# Redesigning a minibinder for cytochrome c

The target is cytochrome c from Thermoflavifilum.

Target sequence: MKKILWTGATAVVLGLLAACGGNSSNQSAATSGPVSNASSATTATAPSASTASSASSAVEKGQELFQANCSACHRIHEKLIGPPLAGVTKIRSKQWLYNWIRNSQAVINSGDTAAINLYKEYNQVQMTPFPQLSNEDIDNILAYIDAQSGQQ

Starting binder sequence: SPKERFEKRKKTAKKMLKKYMEYYKKEGDKDSLALYKLLKKIYDELDKKENPDDIKEFFDELFEELEKLDISENARLMLRAILMHMYIVLVLQ

Predicted complex (target, then binder):
């Protein structure tokens, strides 16, 4: 039987497979996610107890949402299909992340330079849109990412 | 076991599908209802798929169907990305 060749889905699937498991799919990944220089030197800012309690609840909800929606394509500290996510809240505004997570294609189509560069850098693989996620859902996901990054 | 992991992948995929279906049904415009219909087809058929090879054959058909839908290009791009994500969850995870 001849294999059916459909360029859109087949190309994306093959690219994702290569990026997903192998060490041979490594790129010079260091792109828009530098873990950066957030202050390993400061012991200054301890969160308050009430803030810590709220953050813990958000982190738990965020972990669940991350595992259900994000972990197939993302890791916190290393590249998978998409970029590593450590420190992303330090380099993108929350409003940008809301728009991106809900509909990355709309952000790209608007001419946003960061979105276009990210899209090109990751081989024009479309990030899945999540229009159903509320701002609170996304805040919880970001709280989980921050906790796993080792920075507040 | 491999069978237990595949069943878990299907459960995860169905949870995601349910959220998308609820969203697009509520949106109610022509493109959203077309997306809902295809996503519902996946939701209804997943329990009949017993192994990843069944998923591969099913999704080949779905991607061909997606390219023929009478929807805007923005909606087609969104659906293609969703289908690819479901495929990753079901086959590659």
């Amino acid at each position: 039987m001849k294999k059916i060749l459909w360029t859109g889905a087949t190309a994306v699937v093959l690219g994702l497979l290569a990026a997903c498991g192998g060490n041979s799919s490594n790129q010079s990944a260091a792109t828009s996610g530098p873990v950066s220089n957030a202050s390993s030197a400061t012991t200054a800012t301890a969160p308050s107890a009430s803030t810590a309690s709220s953050a813990s609840s958000a982190v738990e909800k965020g972990q669940e949402l991350f595992q259900a929606n994000c972990s197939a394509c993302h890791r916190i500290h290393e590249k998978l299909i998409g970029p590593p996510l450590a420190g992303v809240t330090k380099i993108r505004s929350k409003q940008w992340l809301y728009n991106w997570i809900r509909n990355s294609q709309a952000v790209i189509n608007s001419g946003d330079t960061a979105a276009i560069n990210l899209y090109k850098e990751y081989n024009q693989v479309q990030m899945t849109p999540f229009p159903q996620l509320s701002n609170e859902d996304i805040d919880n996901i970001l709280a989980y990412i921050d906790a796993q990054s080792g920075q507040q | 076991s491999p069978k237990e992991r595949f069943e878990k992948r299907k459960k995860t995929a169905k949870k995601m599908l349910k959220k998308y279906m609820e969203y697009y049904k509520k949106e109610g415009d022509k493109d959203s209802l077309a997306l809902y219909k295809l996503l519902k087809k996946i939701y209804d058929e997943l329990d009949k798929k017993e192994n990843p090879d069944d998923i591969k054959e099913f999704f080949d058909e779905l991607f061909e169907e997606l390219e023929k839908l009478d929807i805007s290009e923005n909606a087609r791009l969104m659906l293609r990305a969703i289908l690819m994500h479901m495929y990753i969850v079901l086959v590659l995870q």

Every structure and effect here is computed rather than measured, with each outcome drawn from a comparison of predicted interfaces.

## The binding face of helices 1, 3 and 4

Problem: Are the binder changes p.Met16Ala, p.Phe63Leu and p.Leu77Ile predicted to hurt binding?

Solution: Yes, predicted binding weakens, so the starting design remains the current lead. On helix 1, Ala16 loses methionine's light contact with target Ala68, Asn69 and Phe130. Leu63 on helix 3 still meets target Trp6, while Ile77 on helix 4 keeps target Gln105 and adds Gln126. The smaller side chains at 16 and 63 may bury less surface.

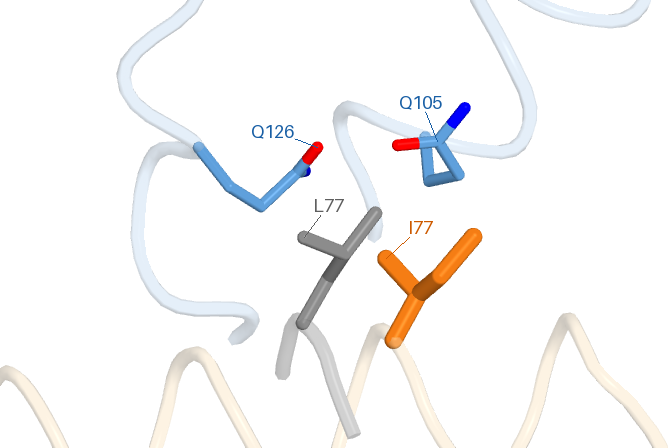
The change p.Leu77Ile beside target Gln105 and Gln126, with the old side chain gray, the new one orange and target residues blue. Here and below, any dashes link polar atoms that lie close in one sampled model; the text follows the consensus of the predictions, so the two can differ.

Problem: Are p.Phe63Arg, p.Met78Asn and p.Leu83Lys expected to increase affinity?

Solution: Yes, an increase is expected, and this candidate becomes the current lead. Asn78 on helix 4 keeps methionine's contact with target Pro129, and its amide adds a hydrogen bond to target Gln126. Arg63 leaves target Trp6, and position 83 makes no lasting contact before or after. The new bond plausibly helps, though the binder also shifts position.

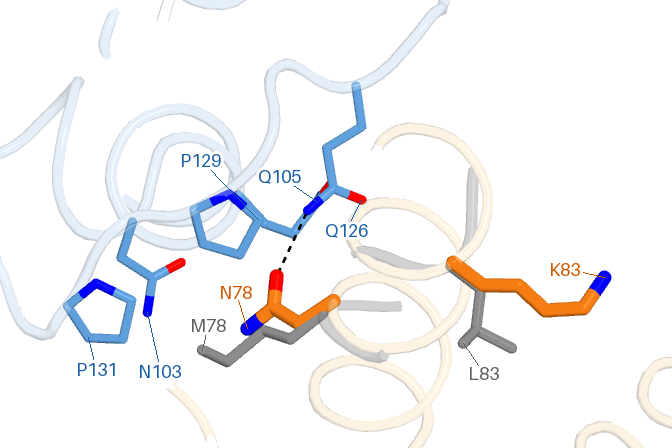
The changes p.Met78Asn and p.Leu83Lys, with target Gln105, Gln126 and Pro129.

Problem: Do p.Tyr20Ile, p.Asn78Asp and p.Val89His confer improved recognition of the target?

Solution: No, predicted recognition worsens sharply, and the binder cannot be reliably placed. In the current lead, Tyr20 on helix 1 hydrogen-bonds to the backbone of target Pro129 and lies against Phe130, Pro131 and Gln132. Isoleucine's side chain cannot make that bond. Asp78 also introduces a charge where the binder meets target Gln126, and His89 replaces a valine that grazes target Ala72.

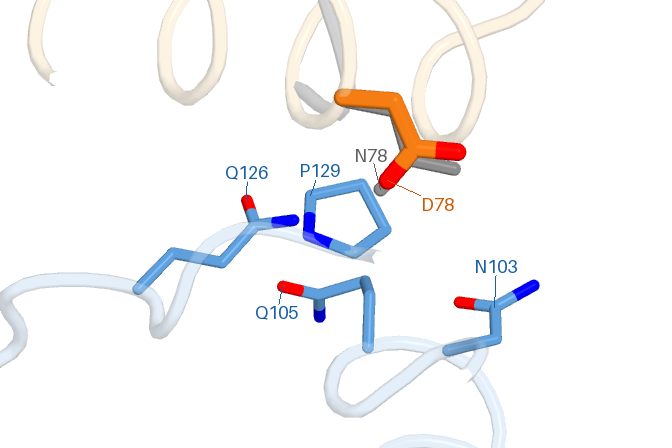
The change p.Asn78Asp, overlaid on the current lead's pose near target Gln126 and Pro129.

Problem: What happens to binding with p.Lys19Gln, p.Tyr20Asp, p.Leu77Ala and p.Ala81Leu?

Solution: It is predicted to fall steeply, with no dependable complex to inspect. Losing the Tyr20 ring and trimming Leu77 beside target Gln105 may remove useful packing. Leu81 may crowd target Gln126, where alanine fits, and Gln19 replaces a lysine resting on target Gln132.

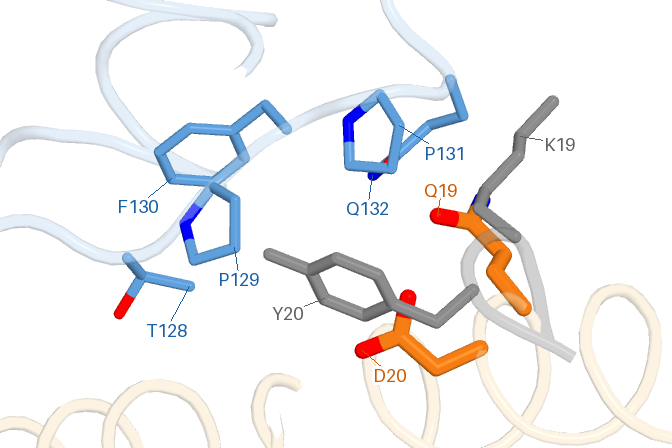
The changes p.Tyr20Asp and p.Lys19Gln, with target Thr128 through Gln132.

Problem: Do p.Leu77Tyr, p.Ala81Ser, p.Ile88Leu and p.Val89Ile hurt binding?

Solution: Yes, these helix 4 changes hurt predicted binding. Tyr77 retains target Gln105, but Ser81 only brushes target Gln126, Thr128 and Pro129, whereas alanine sits firmly against Gln126. Leu88 keeps target Ile81 but loses Ala72, and position 89 stays marginal. Looser packing along the helix may explain the decline.

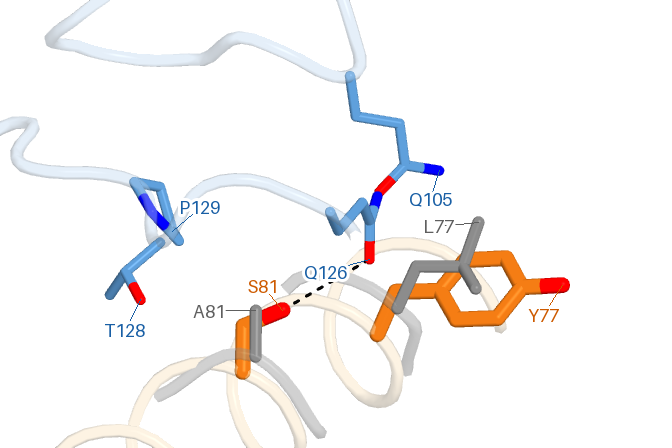
The changes p.Leu77Tyr and p.Ala81Ser, with target Gln105, Gln126 and Thr128.

Problem: Are p.Tyr20Trp, p.Tyr23Lys, p.Asn78Asp and p.His85Phe expected to increase affinity?

Solution: No; a large decrease is expected, and no trustworthy arrangement emerges. Phenylalanine cannot reproduce the hydrogen bond from binder His85 to target Thr128, and Lys23 removes a ring lying against target Pro131 and Gln132. With the hydrogen-bonding residues at 20 and 78 also replaced, no single cause can be identified.

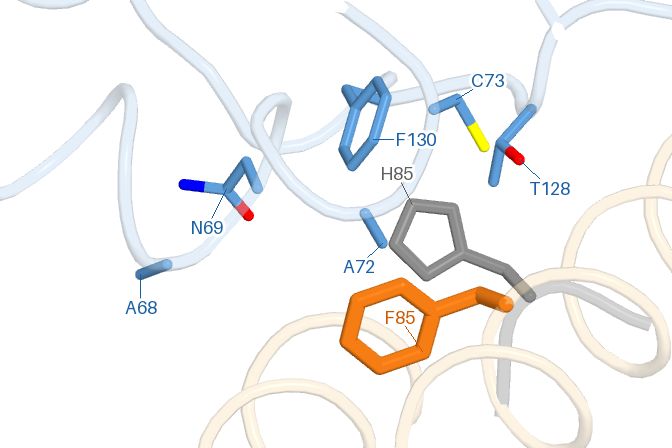
The change p.His85Phe, overlaid on the current lead's pose near target Thr128 and Phe130.

Problem: Do p.Met16Trp, p.Lys19Gln, p.Tyr20Asn and p.Tyr24Gln improve recognition?

Solution: No, modelled recognition is far poorer, and the binder's placement is uncertain. All four changes lie on helix 1. Met16 and Tyr24 touch the target only lightly, so disturbing Lys19 and Tyr20, which together cover target Pro129 through Gln132, may matter more. Bulky Trp16 could also be hard to accommodate.

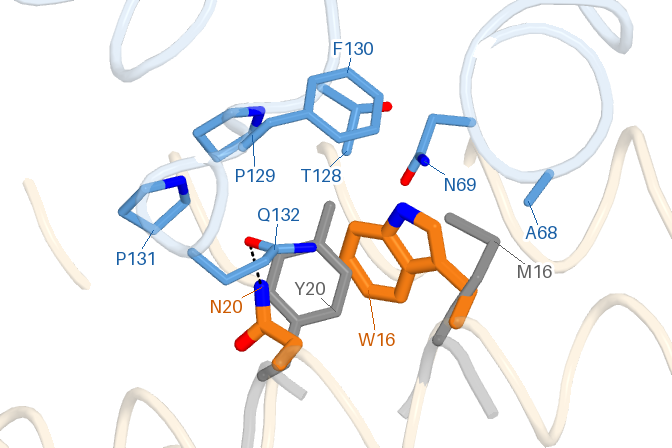
The changes p.Tyr20Asn and p.Met16Trp, with target Ala68, Asn69, Pro129 and Phe130.

## The target's N-terminal segment and Pro129 loop

Problem: What happens to binding with p.Lys15Met, p.Leu66Phe, p.Lys83Leu and p.Met84Phe?

Solution: It is predicted to go up, and all four changes enter the current lead. The binder shifts, and Phe84 reaches target Leu16 where methionine had no stable partner, while binder Tyr87 gains target Val13. Met15 loses a faint contact with target Glu64, and positions 66 and 83 remain without lasting partners. Added hydrophobic contact with the target's greasy N-terminal segment may account for the gain.

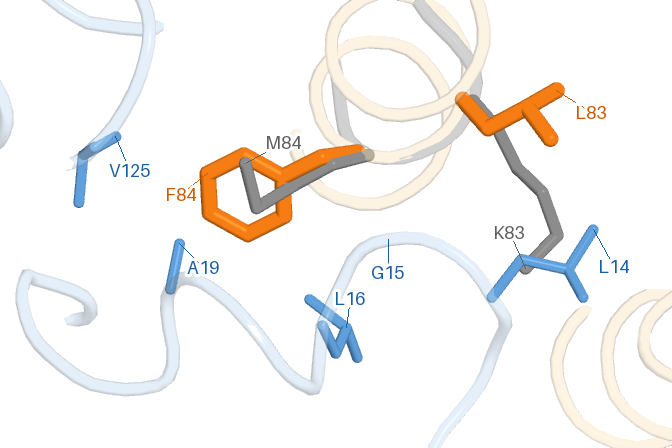
The changes p.Met84Phe and p.Lys83Leu, with target Leu14, Leu16 and Val125 and the old binder overlaid on the new pose.

Problem: Do p.Lys19Gly, p.Tyr20Phe, p.Leu35His and p.Arg80Asn hurt binding?

Solution: No, they are predicted to help, and this candidate becomes the current lead. Phe20 gives up the hydrogen bond to target Pro129 but rests against Phe130 and Gln132, suggesting that the ring matters more than the hydroxyl. Gly19 loosens contact with target Gln132, Asn80 grazes target Trp6, and position 35 on helix 2 stays out of contact. Binder Met16 and Phe59 gain target Asn69 and Trp6 respectively, while binder Tyr87 and Ile88 lose target Val13 and Ala72.

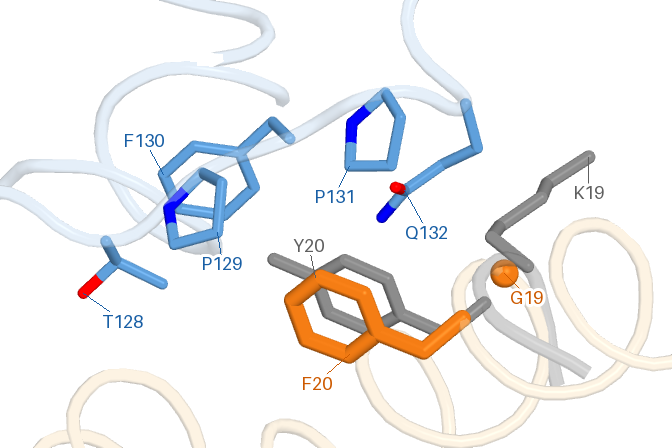
The changes p.Tyr20Phe and p.Lys19Gly, with target Pro129, Phe130 and Gln132.

Problem: Are p.Phe20Leu, p.Tyr23Ala and p.Leu77Ile expected to increase affinity?

Solution: No; a large decrease is expected. Leu20 and Ala23 both touch target Pro131 and Gln132, but position 20 loses target Phe130. Ile77 adds target Gln126, while binder Asn78 loses its hydrogen bond to that residue. Removing two rings and that bond probably outweighs the new contacts.

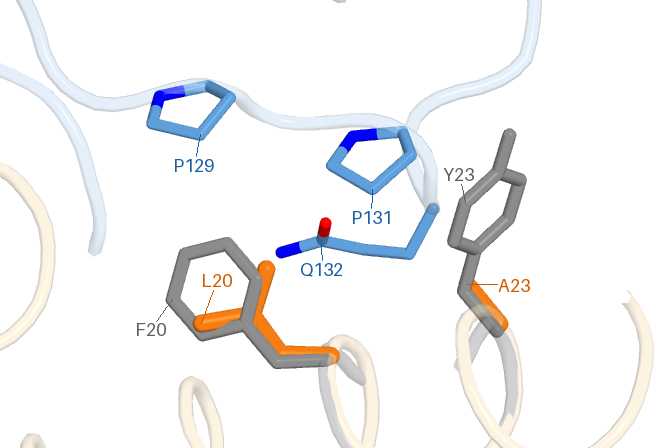
The changes p.Phe20Leu and p.Tyr23Ala, with target Pro131 and Gln132 and the old binder overlaid on the new pose.

Problem: Do p.Phe20Tyr, p.Asn80Leu and p.His85Gln confer improved recognition?

Solution: No, predicted recognition worsens greatly, leaving no reliable model of the complex. Tyr20 is tolerated in earlier leads, and Asn80 only skims target Trp6. Suspicion therefore falls on Gln85, whose flexible amide may not replace histidine's ring and hydrogen bond at target Thr128, though this change is not tested alone.

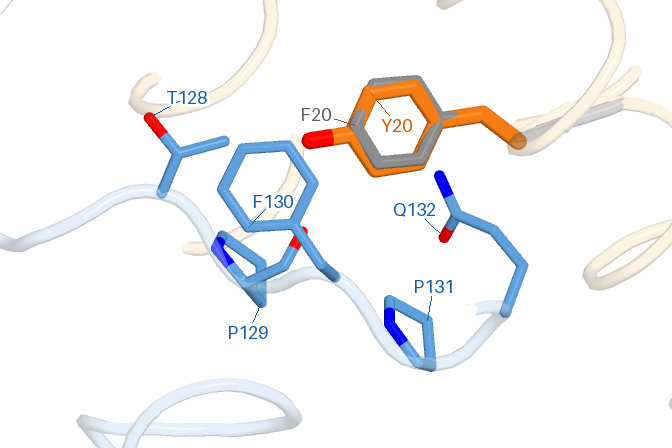
The change p.Phe20Tyr, overlaid on the current lead's pose near target Pro129, Phe130 and Gln132.

## Around target Gln105, Gln126 and Thr128

Problem: What happens to binding with p.Tyr24Asn, p.Asn80Phe and p.Ala81Gln?

Solution: Predicted binding drops a long way. Gln81 adds hydrogen bonds to target Thr128 and the Gln126 backbone, and Phe80 settles against target Trp6. However, binder Leu77 and Ile82 lose target Gln105 and Pro129 respectively, and Asn24 loses a slight contact with target Pro131. A longer side chain at 81 may disturb the packing of its helix 4 neighbours.

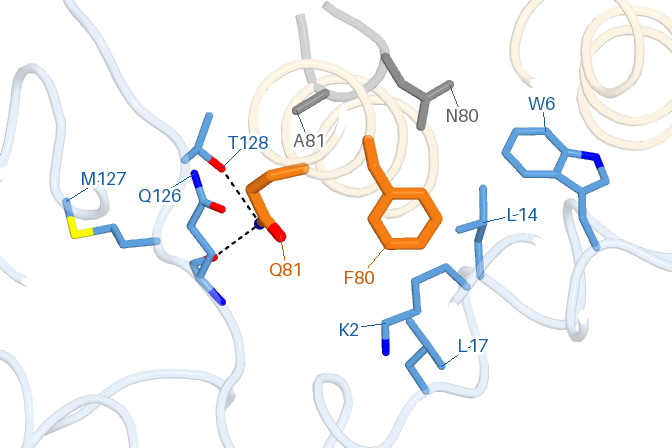
The changes p.Ala81Gln and p.Asn80Phe, with target Trp6, Gln126 and Thr128.

Problem: Do p.Phe20Met, p.Glu22Lys, p.Arg63Tyr and p.Asn78Asp hurt binding?

Solution: Yes, predicted binding suffers badly. Met20 keeps target Phe130 but loses Gln132. Tyr63 meets target Trp6, as Arg63 does in the current lead, Asp78 preserves the bond to target Gln126, and position 22 has no partner. These modest differences do not explain so large a loss, though burying a charge at 78 could contribute.

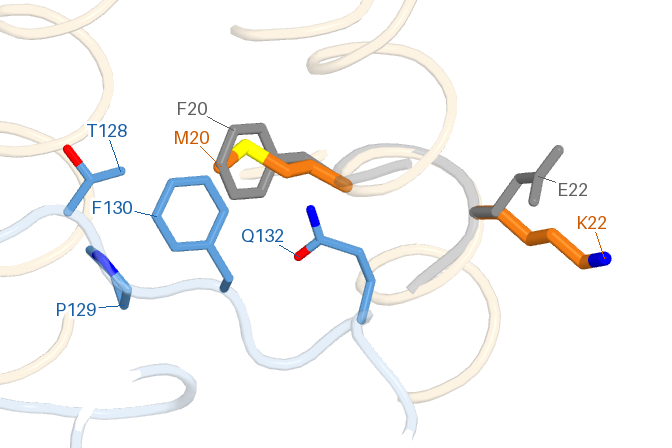
The changes p.Phe20Met and p.Glu22Lys, with target Phe130 and Gln132 and the old binder overlaid on the new pose.

Problem: Are p.Arg63Ala, p.Leu77Phe, p.Ala81Asn and p.His85Phe expected to increase affinity?

Solution: No; a steep decrease is expected, with no convincing placement on the target. Phe85 again removes the group that bonds to target Thr128. Larger residues at 77 and 81 may crowd target Gln105 and Gln126, while Ala63 offers target Trp6 much less surface than arginine does.

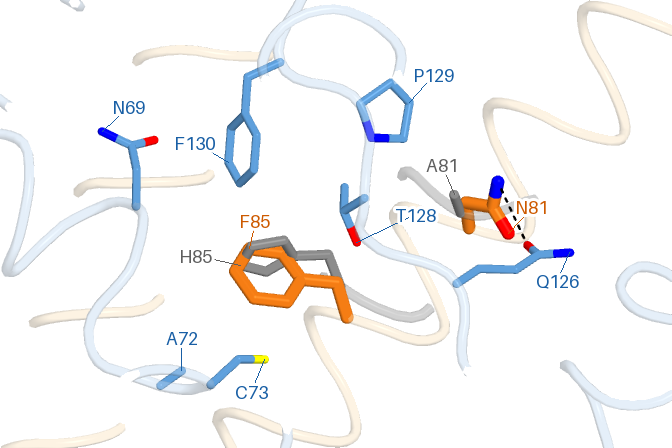
The changes p.His85Phe and p.Ala81Asn, with target Gln126, Thr128 and Phe130.

Problem: Do p.Phe20Arg, p.Tyr23Thr and p.Asn74Tyr improve recognition?

Solution: No, computed recognition is much worse. Arg20 hydrogen-bonds to target Thr128 and the Pro129 backbone, but binder His85 loses its own bond to Thr128, and positions 20 and 23 both release target Gln132. On helix 4, Tyr74 trades a bond to target Asn109 for one to Asn103 and meets target Gln105, which binder Leu77 loses. The new contacts seem to displace better ones.

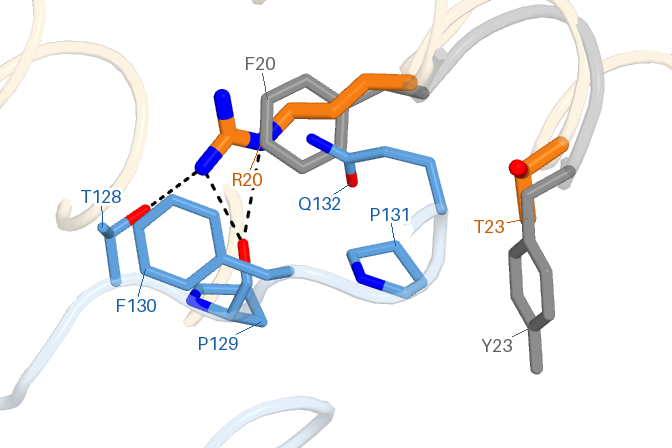
The changes p.Phe20Arg and p.Tyr23Thr, with target Thr128 through Gln132.

Problem: What happens to binding with p.Gly19His, p.Leu77Tyr, p.Ala81Thr and p.Phe84Leu?

Solution: It is predicted to go down sharply. His19, Tyr77 and Thr81 add hydrogen bonds to the target's Gln132 backbone, Tyr119 and Gln126 respectively, and Leu84 meets target Val13. Yet binder Met16, Phe59 and Ile82 lose their packing against target Asn69, Trp6 and Pro129. Polar groups must shed water to pair, so the new bonds may not repay those losses.

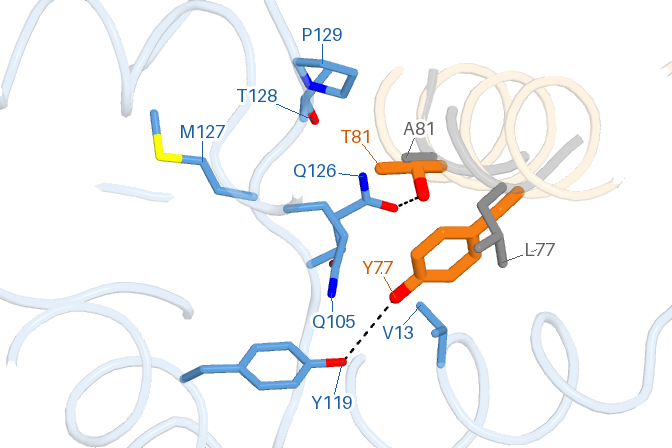
The changes p.Leu77Tyr and p.Ala81Thr, with target Gln105, Tyr119 and Gln126 and the old binder overlaid on the new pose.

## Helix 3 and target Trp6

Problem: Do p.Tyr23Val, p.Arg63Asp and p.Phe66Arg hurt binding?

Solution: Yes, modelled binding is far weaker. Arg63 and Phe66 both lie against target Trp6 in the current lead, whereas their replacements merely graze target Lys3. Val23 still reaches target Pro131 and Gln132. Uncovering the tryptophan is a plausible cause, although the smaller residue at 23 may contribute.

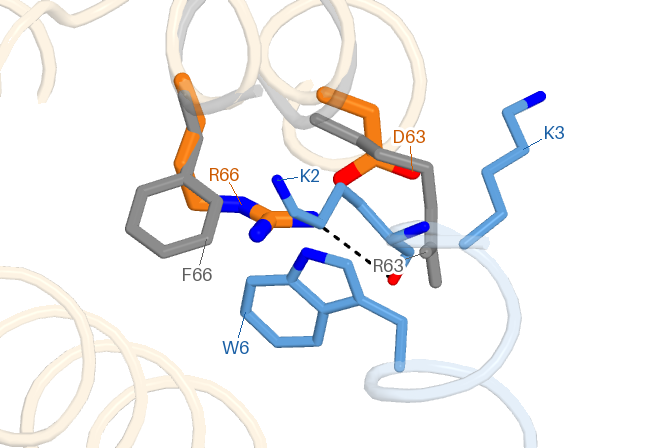
The changes p.Arg63Asp and p.Phe66Arg, with target Lys3 and Trp6 and the old binder overlaid on the new pose.

Problem: Are p.Phe59Leu, p.Phe66Asp and p.Leu83Phe expected to increase affinity?

Solution: No; a decrease is expected. Positions 59 and 66 both lose target Trp6, while Phe83 keeps leucine's contact with it. The broad indole ring apparently gains less from a new aromatic neighbour on helix 4 than it loses from those on helix 3.

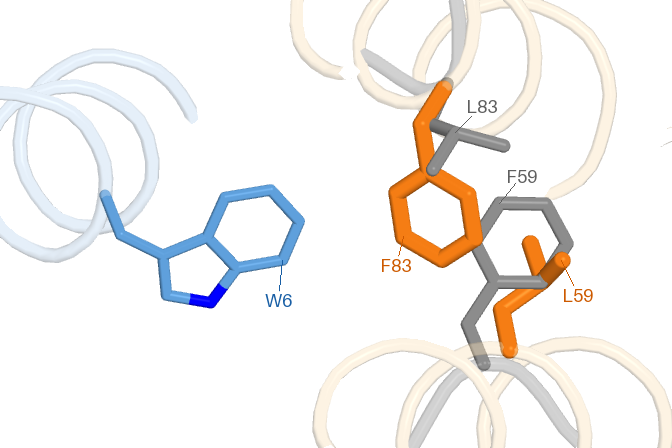
The changes p.Leu83Phe and p.Phe59Leu, with target Trp6.

## What this target wants from a binder

The best design is the ninth candidate, predicted to bind far better than the start, with a confidently modelled interface. It carries p.Lys15Met, p.Lys19Gly, p.Tyr20Phe, p.Leu35His, p.Phe63Arg, p.Leu66Phe, p.Met78Asn, p.Arg80Asn and p.Met84Phe; position 83 has returned to leucine.

Final binder sequence: SPKERFEKRKKTAKMMLKGFMEYYKKEGDKDSLAHYKLLKKIYDELDKKENPDDIKEFFDELREEFEKLDISENARLNLNAILFHMYIVLVLQ

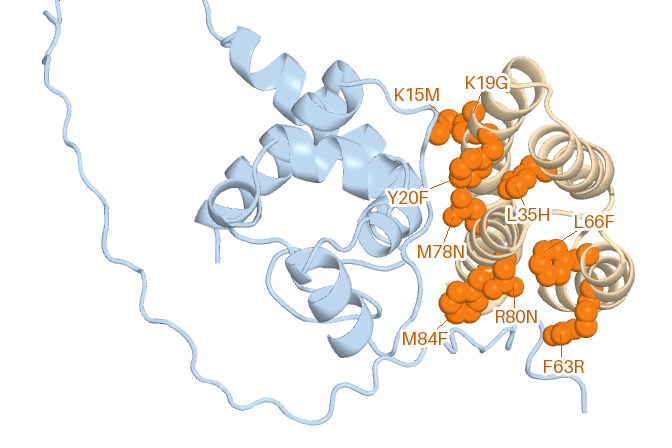
The final complex, with the target pale blue, the binder pale orange and side chains that differ from the start as orange spheres.

Because the changes come in groups, preferences at single positions are inferences. On helix 1, the predictions favor phenylalanine or tyrosine at 20 and tyrosine at 23, against target Phe130 through Gln132. On helix 4, they favor neutral Asn78 bonding to target Gln126, His85 to Thr128 and Asn74 to Asn109. Between these, Leu77, a small Ala81 and Ile82 fit against target Gln105, Gln126 and Pro129. Around target Trp6, they favor aromatic Phe59 and Phe66, supported by Arg63 and Leu83.

The predictions argue against aspartate at 78, enlarging Ala81, replacing Leu77 or His85, and stripping the rings from 20, 23, 59 or 66. They also disfavor extra hydrogen bonds that come at the cost of existing packing.